Q: What is the target, and where does the binder sit?

A: It is a DUF427 domain-containing protein from Actinomycetes, possibly just one domain. The binder, a nanobody, meets strands, loops and a short helical stretch.

Q: The target sequence is MDALRSHRHVRIELDDVLLAETECPVLLFETGLPTRYYIDRTDIDFSHLKPSPTQTICPYKGITSGYWSVEIGERLHPDLAWTYRHPTISVVEIAGMVAFYNEKLDIYVDQALLSRPSTHFG

The starting nanobody is EVQLVESGGGVVQPGGSLRLSCVASRIIFSIRWMAWYRQTPGNQRDWLATIRNSGKTFYADSVKGRFTVSRDNAKNTVYLQMNSLRPEDTALYYCRDAHTGYWGQGTLVTVSS

Folding the sequences together gives this model.
Amino acid sequence: MDALRSHRHVRIELDDVLLAETECPVLLFETGLPTRYYIDRTDIDFSHLKPSPTQTICPYKGITSGYWSVEIGERLHPDLAWTYRHPTISVVEIAGMVAFYNEKLDIYVDQALLSRPSTHFG
Amino acid sequence: EVQLVESGGGVVQPGGSLRLSCVASRIIFSIRWMAWYRQTPGNQRDWLATIRNSGKTFYADSVKGRFTVSRDNAKNTVYLQMNSLRPEDTALYYCRDAHTGYWGQGTLVTVSS
Repeated sequence: MDALRSHRHVRIELDDVLLAETECPVLLFETGLPTRYYIDRTDIDFSHLKPSPTQTICPYKGITSGYWSVEIGERLHPDLAWTYRHPTISVVEIAGMVAFYNEKLDIYVDQALLSRPSTHFG
Repeated sequence: EVQLVESGGGVVQPGGSLRLSCVASRIIFSIRWMAWYRQTPGNQRDWLATIRNSGKTFYADSVKGRFTVSRDNAKNTVYLQMNSLRPEDTALYYCRDAHTGYWGQGTLVTVSS
């Protein structure tokens, strides 16, 4: 598991709505998972994000301190984003940043739309 | 409902300049992220630039250094200053309210010798 600070341009959209845009993502590489793009909170439009009580535990990252569903119009997309306020020391770079499930929305990296991966998350 | 009206398109020679405007209504413009896109026939719309409510800007590599996005919150207007125009910049130019995903009707820019 490896965390990389990057200057790539990342844009995250769902249903033609821009949820996040940054030039300073943290890329998290994990065996068997797609690369996750962690985004500073100042680079996220929280007006579409609804807090969720969901919590998950990763032995390598720690316990999530928050999850969000995404609401666009009348549609609610459950549990699409998460954060670790207190991640394990090995990935302290992601502390307080927000990641989105690549499987369930559109991520553009340097204007290239990423293919949605198939994982047990969706 | 959100209304976005682009203007300022036209015909210009290579190396020329144009300034596009997009007037927004029925939104709280001062808090919105606004963007410019362009589209050629048969292709998807290409993102060009974003300007946040803070004034922070982002540009596609294809236009960086030639195009400048700006905003005037008092006039509910976002601008795209296009310099050093090339024939490949010929397209229909759209402004977008990134929060709602709404698009304007577009304004045509033609760069020809």

How does it fare with methionine in place of Ala98?

A: All structures and changes in binding here are computed, not measured, and numbering is sequential along each chain. Ala98, in CDR3, rests against target Leu18, their backbones hydrogen-bonded. The modelled interface improves, making this the working design. Both contacts persist, and methionine probably covers the leucine better. Binder His99 trades a hydrogen bond to target Asp45 for one to His48.

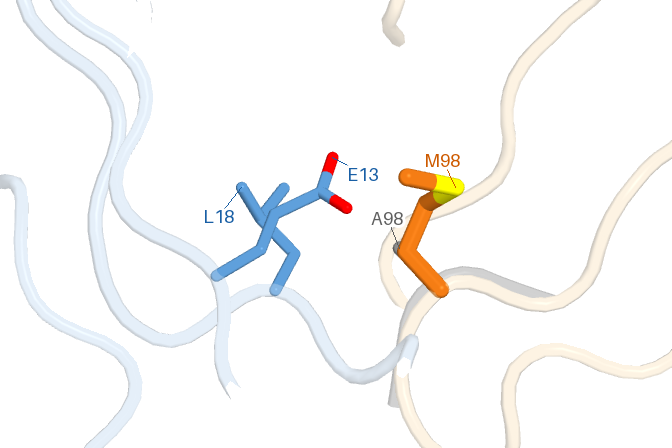
Methionine in place of Ala98 near target Glu13 and Leu18, with the old side chain gray, the new orange and target residues blue. Each close-up shows one of several predicted models, with close polar atoms joined by dashes; a bond that most other predictions lack is treated as absent in the text.

Q: What about lysine in place of Arg52?

A: This CDR2 arginine forms a salt bridge with target Asp43 and hydrogen-bonds to the Glu21 and Thr42 backbones. The modelled interface improves, so lysine is carried forward. It keeps the Asp43 and Thr42 bonds, and its slimmer tip may help binder Trp33 settle against Asp43.

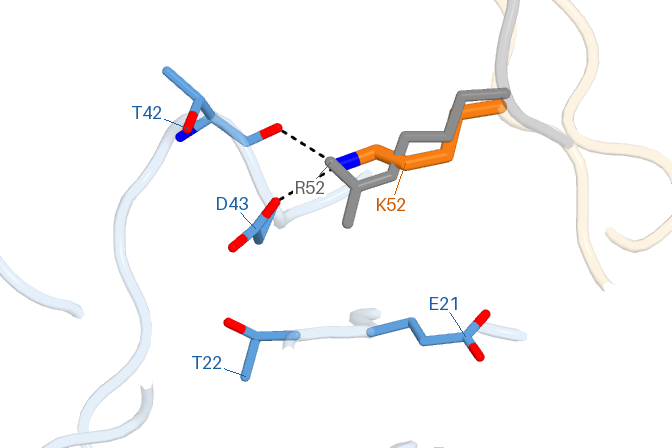
Lysine in place of Arg52, near target Glu21, Thr42 and Asp43.

Q: And arginine in place of Met98?

A: Met98 lies against target Leu18. The modelled interface deteriorates sharply, leaving no reliable binding arrangement. A charged group probably suits this hydrophobic contact poorly.

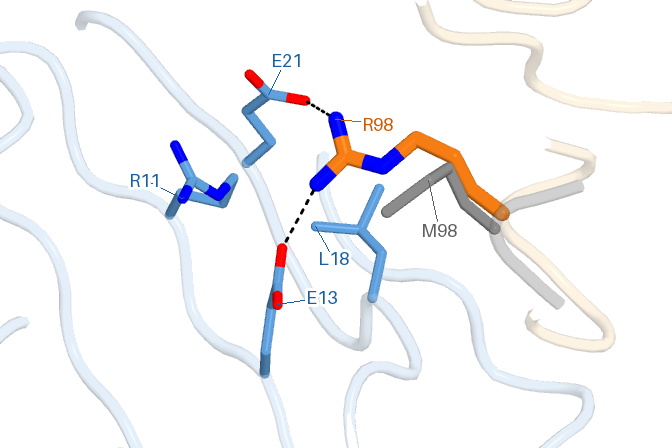
Arginine in place of Met98, near target Arg11, Glu13 and Leu18.

Q: Isoleucine in place of Gly101?

A: This CDR3 glycine only grazes target Asp16 and Val17. The result is a large deterioration, with no convincing complex. There may be no room for a branched side chain, or the loop may need glycine's flexibility.

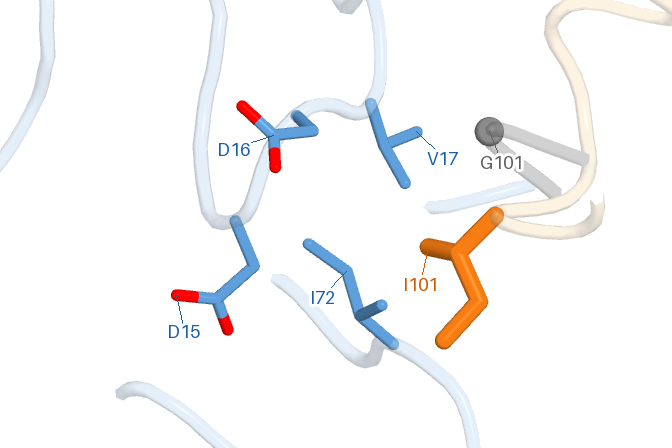
Isoleucine in place of Gly101, near target Asp16 and Val17.

Q: What if arginine in place of Met98 comes with tyrosine in place of His99?

A: Met98 touches target Leu18, while His99 hydrogen-bonds to target Ser47 and His48. The modelled interface deteriorates greatly, and the nanobody's placement becomes uncertain. Arginine did that alone, so this candidate says little about tyrosine.

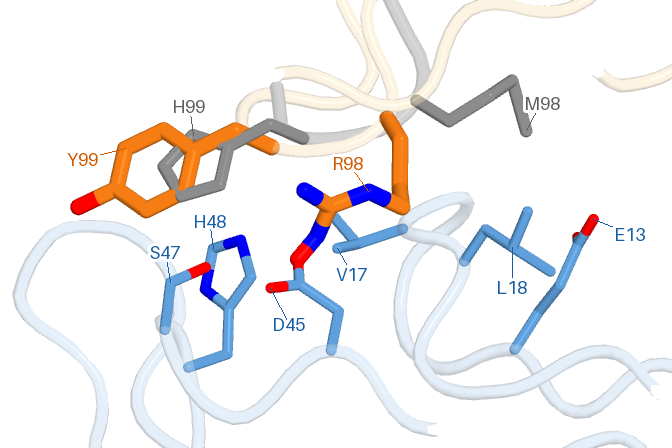
Arginine in place of Met98 and tyrosine in place of His99, near target Leu18, Ser47 and His48.

Q: How about phenylalanine in place of Arg96?

A: Arg96, in CDR3, holds target Asp16 through a salt bridge and a hydrogen bond to its backbone. A steep deterioration follows, without a dependable fit. Phenylalanine can make neither bond, which is the likely cause.

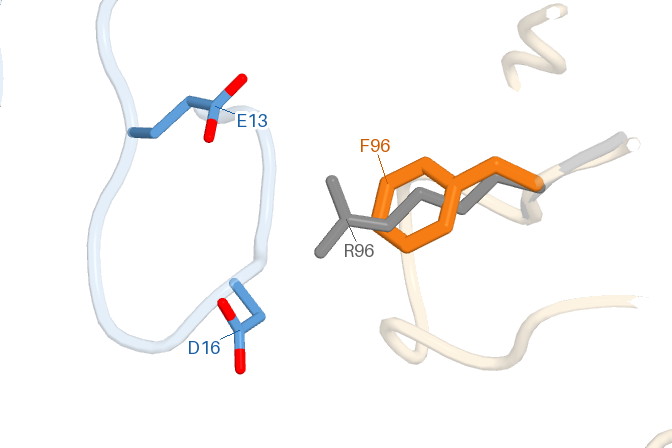
Phenylalanine in place of Arg96, overlaid on the earlier complex near target Glu13 and Asp16.

Q: Lysine in place of Phe58?

A: The CDR2 ring lies across target His9, Glu21, Thr22 and Glu23. The modelled interface deteriorates badly, and no trustworthy arrangement emerges. Despite the nearby acids, a broad, flat surface seems to matter more than positive charge.

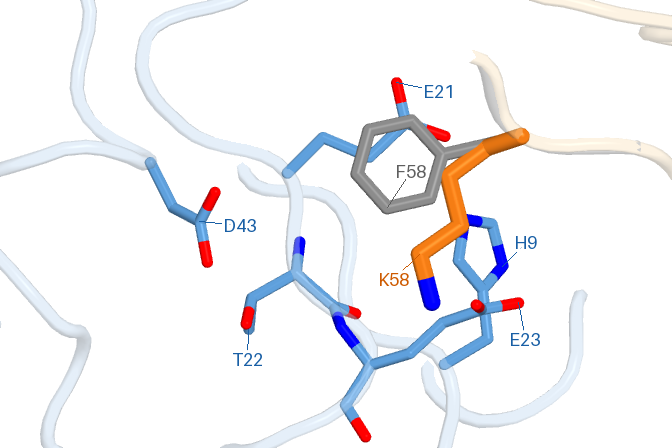
Lysine in place of Phe58, overlaid on the earlier complex near target His9, Glu21, Thr22 and Glu23.

Q: What happens with aspartate in place of Ile28 and tyrosine in place of His99?

A: Ile28, in CDR1, has no lasting target contact, and His99 bonds to target Ser47 and His48. The modelled interface improves, and both mutations join the working design. Tyr99 packs against those two residues, retaining only its backbone hydrogen bond to His48. Asp28 stays clear of the target. The larger ring may help, but neither mutation can be credited separately.

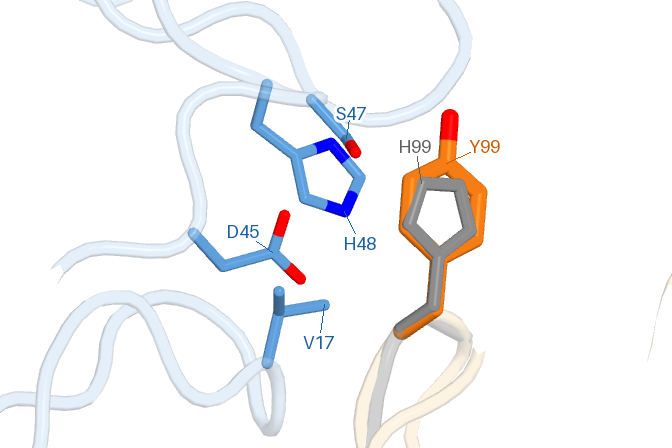
Tyrosine in place of His99, near target Asp45, Ser47 and His48.

Q: Phenylalanine in place of Gly101?

A: The glycine now just brushes target Asp16. The modelled interface deteriorates severely, with no credible complex. As with isoleucine, this position appears intolerant of bulk.

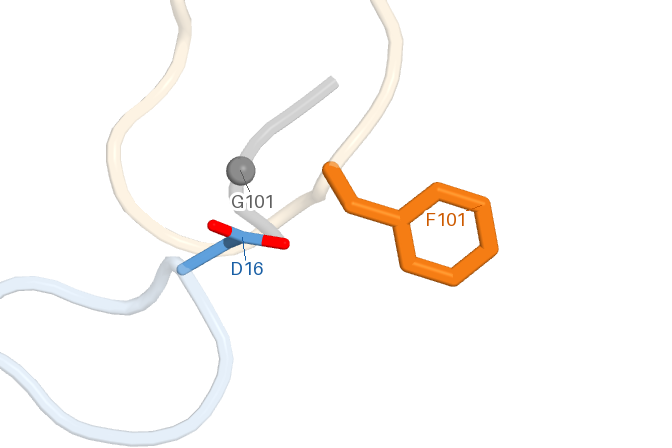
Phenylalanine in place of Gly101, overlaid on the earlier complex near target Asp16.

Q: And leucine in place of Phe58, with arginine in place of Tyr99?

A: Phe58 covers target Glu21, Thr22 and Glu23, and Tyr99 leans on target Ser47 and His48. The modelled interface deteriorates, so neither is kept. Arg99 gains a salt bridge to Asp45 and a hydrogen bond to Ser47, but Leu58 misses Thr22. Binder Trp33 and Trp47 also lose target Ala20 and Arg11, respectively. Lost packing may outweigh the new bonds, though the two mutations' effects cannot be separated.

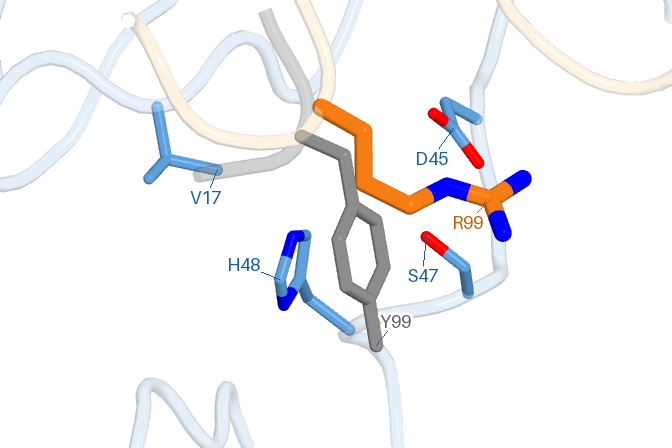
Arginine in place of Tyr99, near target Asp45, Ser47 and His48.

Q: What does lysine in place of Phe58 do in this working design?

A: The ring spans target Glu21 through Glu23. Again the deterioration is large and the placement unreliable, suggesting that the mutations at 28 and 99 do not make it dispensable.

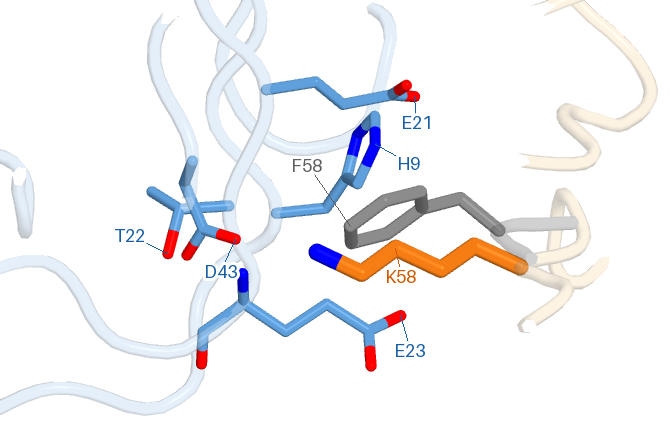
Lysine in place of Phe58, near target Glu21, Thr22 and Glu23.

Q: Isoleucine in place of Phe58, plus tyrosine in place of Arg96?

A: Phe58 rests on that same stretch, and Arg96 pairs with target Asp16. Together the mutations cause a major deterioration, leaving no clear fit. Losing either the ring or the charge could explain it.

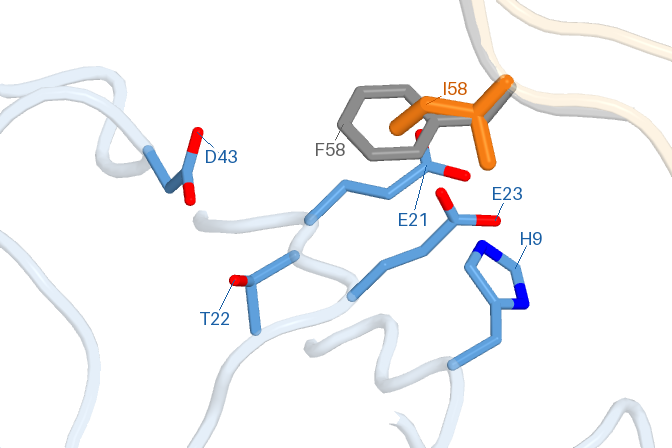
Isoleucine in place of Phe58, overlaid on the earlier complex near target Glu21, Thr22 and Glu23.

Q: What about tyrosine in place of Trp33 and tyrosine in place of Met98?

A: Trp33, in CDR1, contacts target Leu18, Ala20, Ile44 and Asp45, and Met98 shares Leu18. The modelled interface deteriorates heavily, with no secure arrangement. A smaller ring at 33 might leave a gap, or a rigid one at 98 might crowd the leucine.

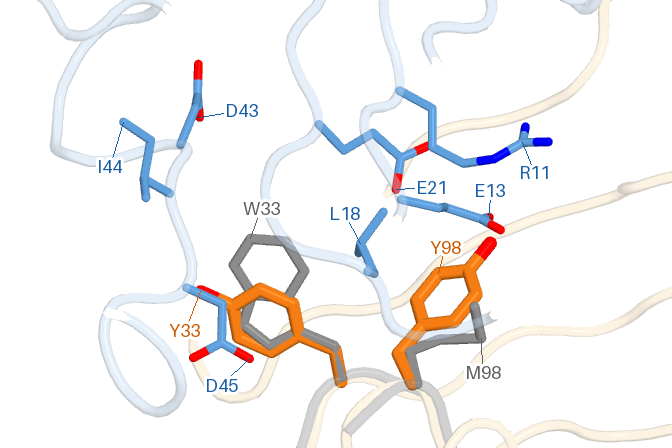
Tyrosine in place of both Trp33 and Met98, near target Leu18, Ile44 and Asp45.

Q: Leucine in place of Lys52?

A: Lysine makes a salt bridge with target Asp43 and a hydrogen bond to the Thr42 backbone. The modelled interface improves, and leucine enters the working design. It only skims those residues, so its own contacts don't explain the gain. Binder Trp33 regains packing against Asp43, lost when Asp28 and Tyr99 arrived, which may contribute.

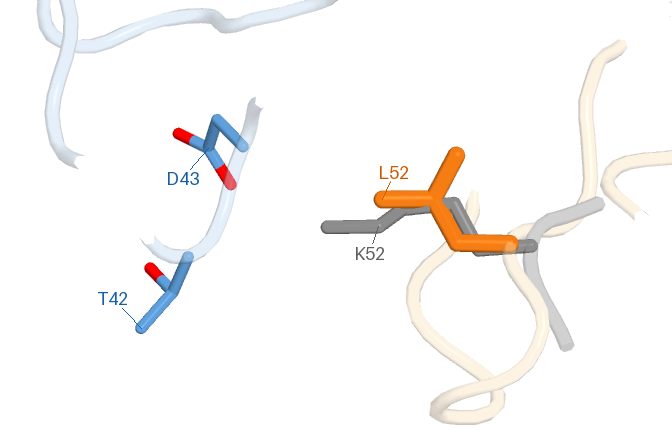
Leucine in place of Lys52, near target Thr42 and Asp43.

Q: Aspartate in place of Arg96?

A: Arg96 still bonds to target Asp16. The modelled interface deteriorates drastically, and no reliable complex forms. Reversing the charge probably turns attraction into repulsion.

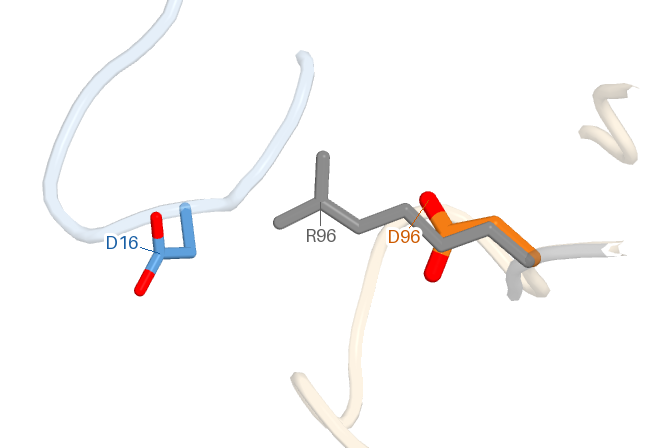
Aspartate in place of Arg96, overlaid on the earlier complex near target Asp16.

Q: How does leucine in place of Thr50 fare?

A: This CDR2 threonine touches and hydrogen-bonds to target Glu21. A large deterioration results, with the binding position in doubt. Leucine lacks the hydroxyl and may crowd the glutamate.

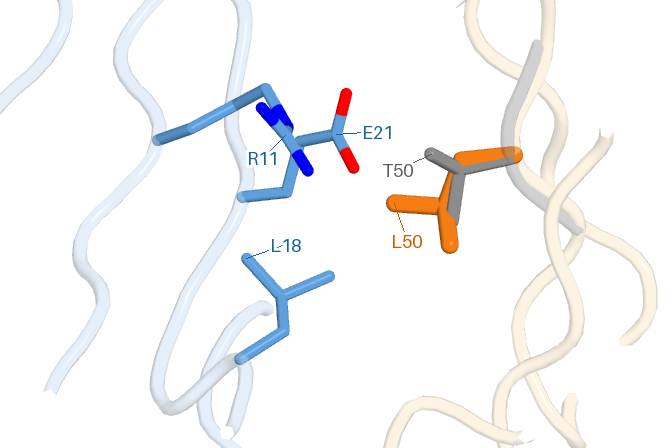
Leucine in place of Thr50, overlaid on the earlier complex near target Arg11, Leu18 and Glu21.

Q: Asparagine in place of Trp33, with threonine in place of Tyr99?

A: Trp33 now spans target Leu18 through Ala20 and Asp43 through Asp45, while Tyr99 meets target Ser47 and His48. The modelled interface deteriorates sharply. Asn33 makes only a hydrogen bond to Asp45, Thr99 keeps only its backbone bond to His48, and binder Tyr37 loses its bond to target Arg11. Removing both rings probably sacrifices too much packing.

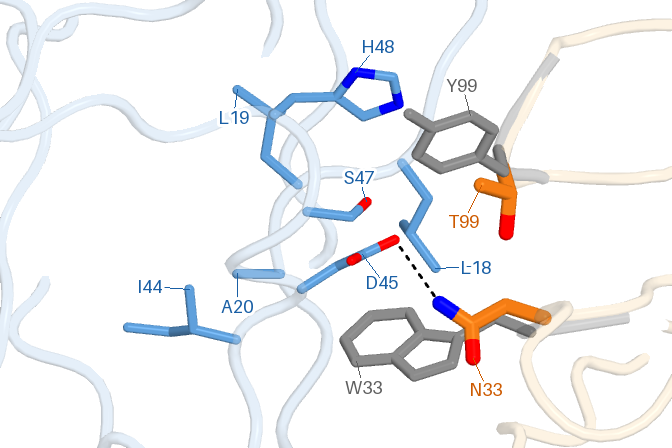
Asparagine in place of Trp33 and threonine in place of Tyr99, near target Leu18, Asp45 and His48.

Q: And glutamate in place of Leu52?

A: Leucine makes glancing contact with target Thr42 and Asp43. The modelled interface deteriorates greatly, without a convincing fit. Asp43 probably repels another acid, although it accepts positive or neutral neighbors.

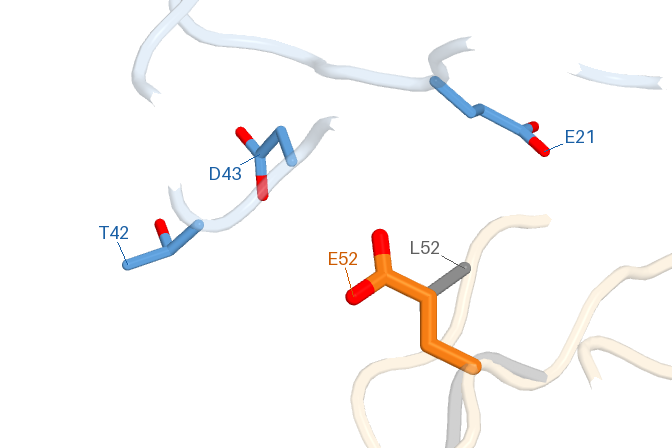
Glutamate in place of Leu52, overlaid on the earlier complex near target Glu21, Thr42 and Asp43.

Q: Which design comes out best?

A: The one carrying Asp28, Leu52, Met98 and Tyr99. Its modelled interface is confidently placed and greatly improved over the start.

Its sequence is EVQLVESGGGVVQPGGSLRLSCVASRIDFSIRWMAWYRQTPGNQRDWLATILNSGKTFYADSVKGRFTVSRDNAKNTVYLQMNSLRPEDTALYYCRDMYTGYWGQGTLVTVSS

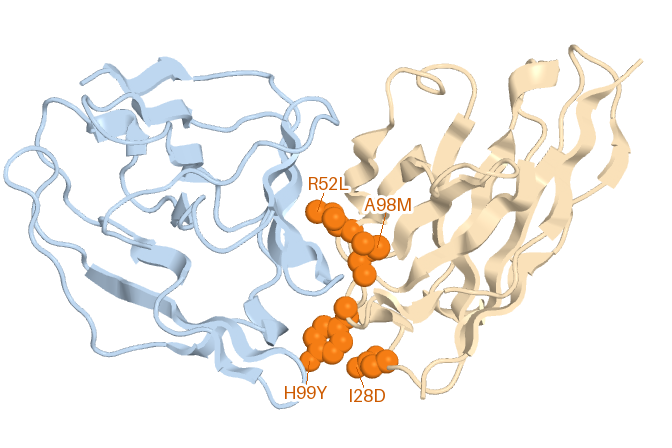
The whole final complex, with the target pale blue, the binder pale orange and side chains differing from the start as orange spheres.

Q: What does this target want from a binder?

A: The predictions favor broad packing with well-placed polar bonds. On the binder, that means tryptophan at 33 and methionine at 98 around target Leu18, and phenylalanine at 58 across Glu21 through Glu23. Tyrosine at 99 fits against Ser47 and His48, though it never appears as a lone mutation. Arginine at 96 suits Asp16, threonine at 50 suits Glu21, and neutral leucine does best of the residues tried at 52.

Binder Tyr37, Trp47, Lys56, Asp61 and Lys64 also contact the target, but their importance is untested. The predictions argue against acids at 52 or 96, arginine at 98, bulk at 50 or 101, and giving up the ring at 58, even for a charge that looks complementary.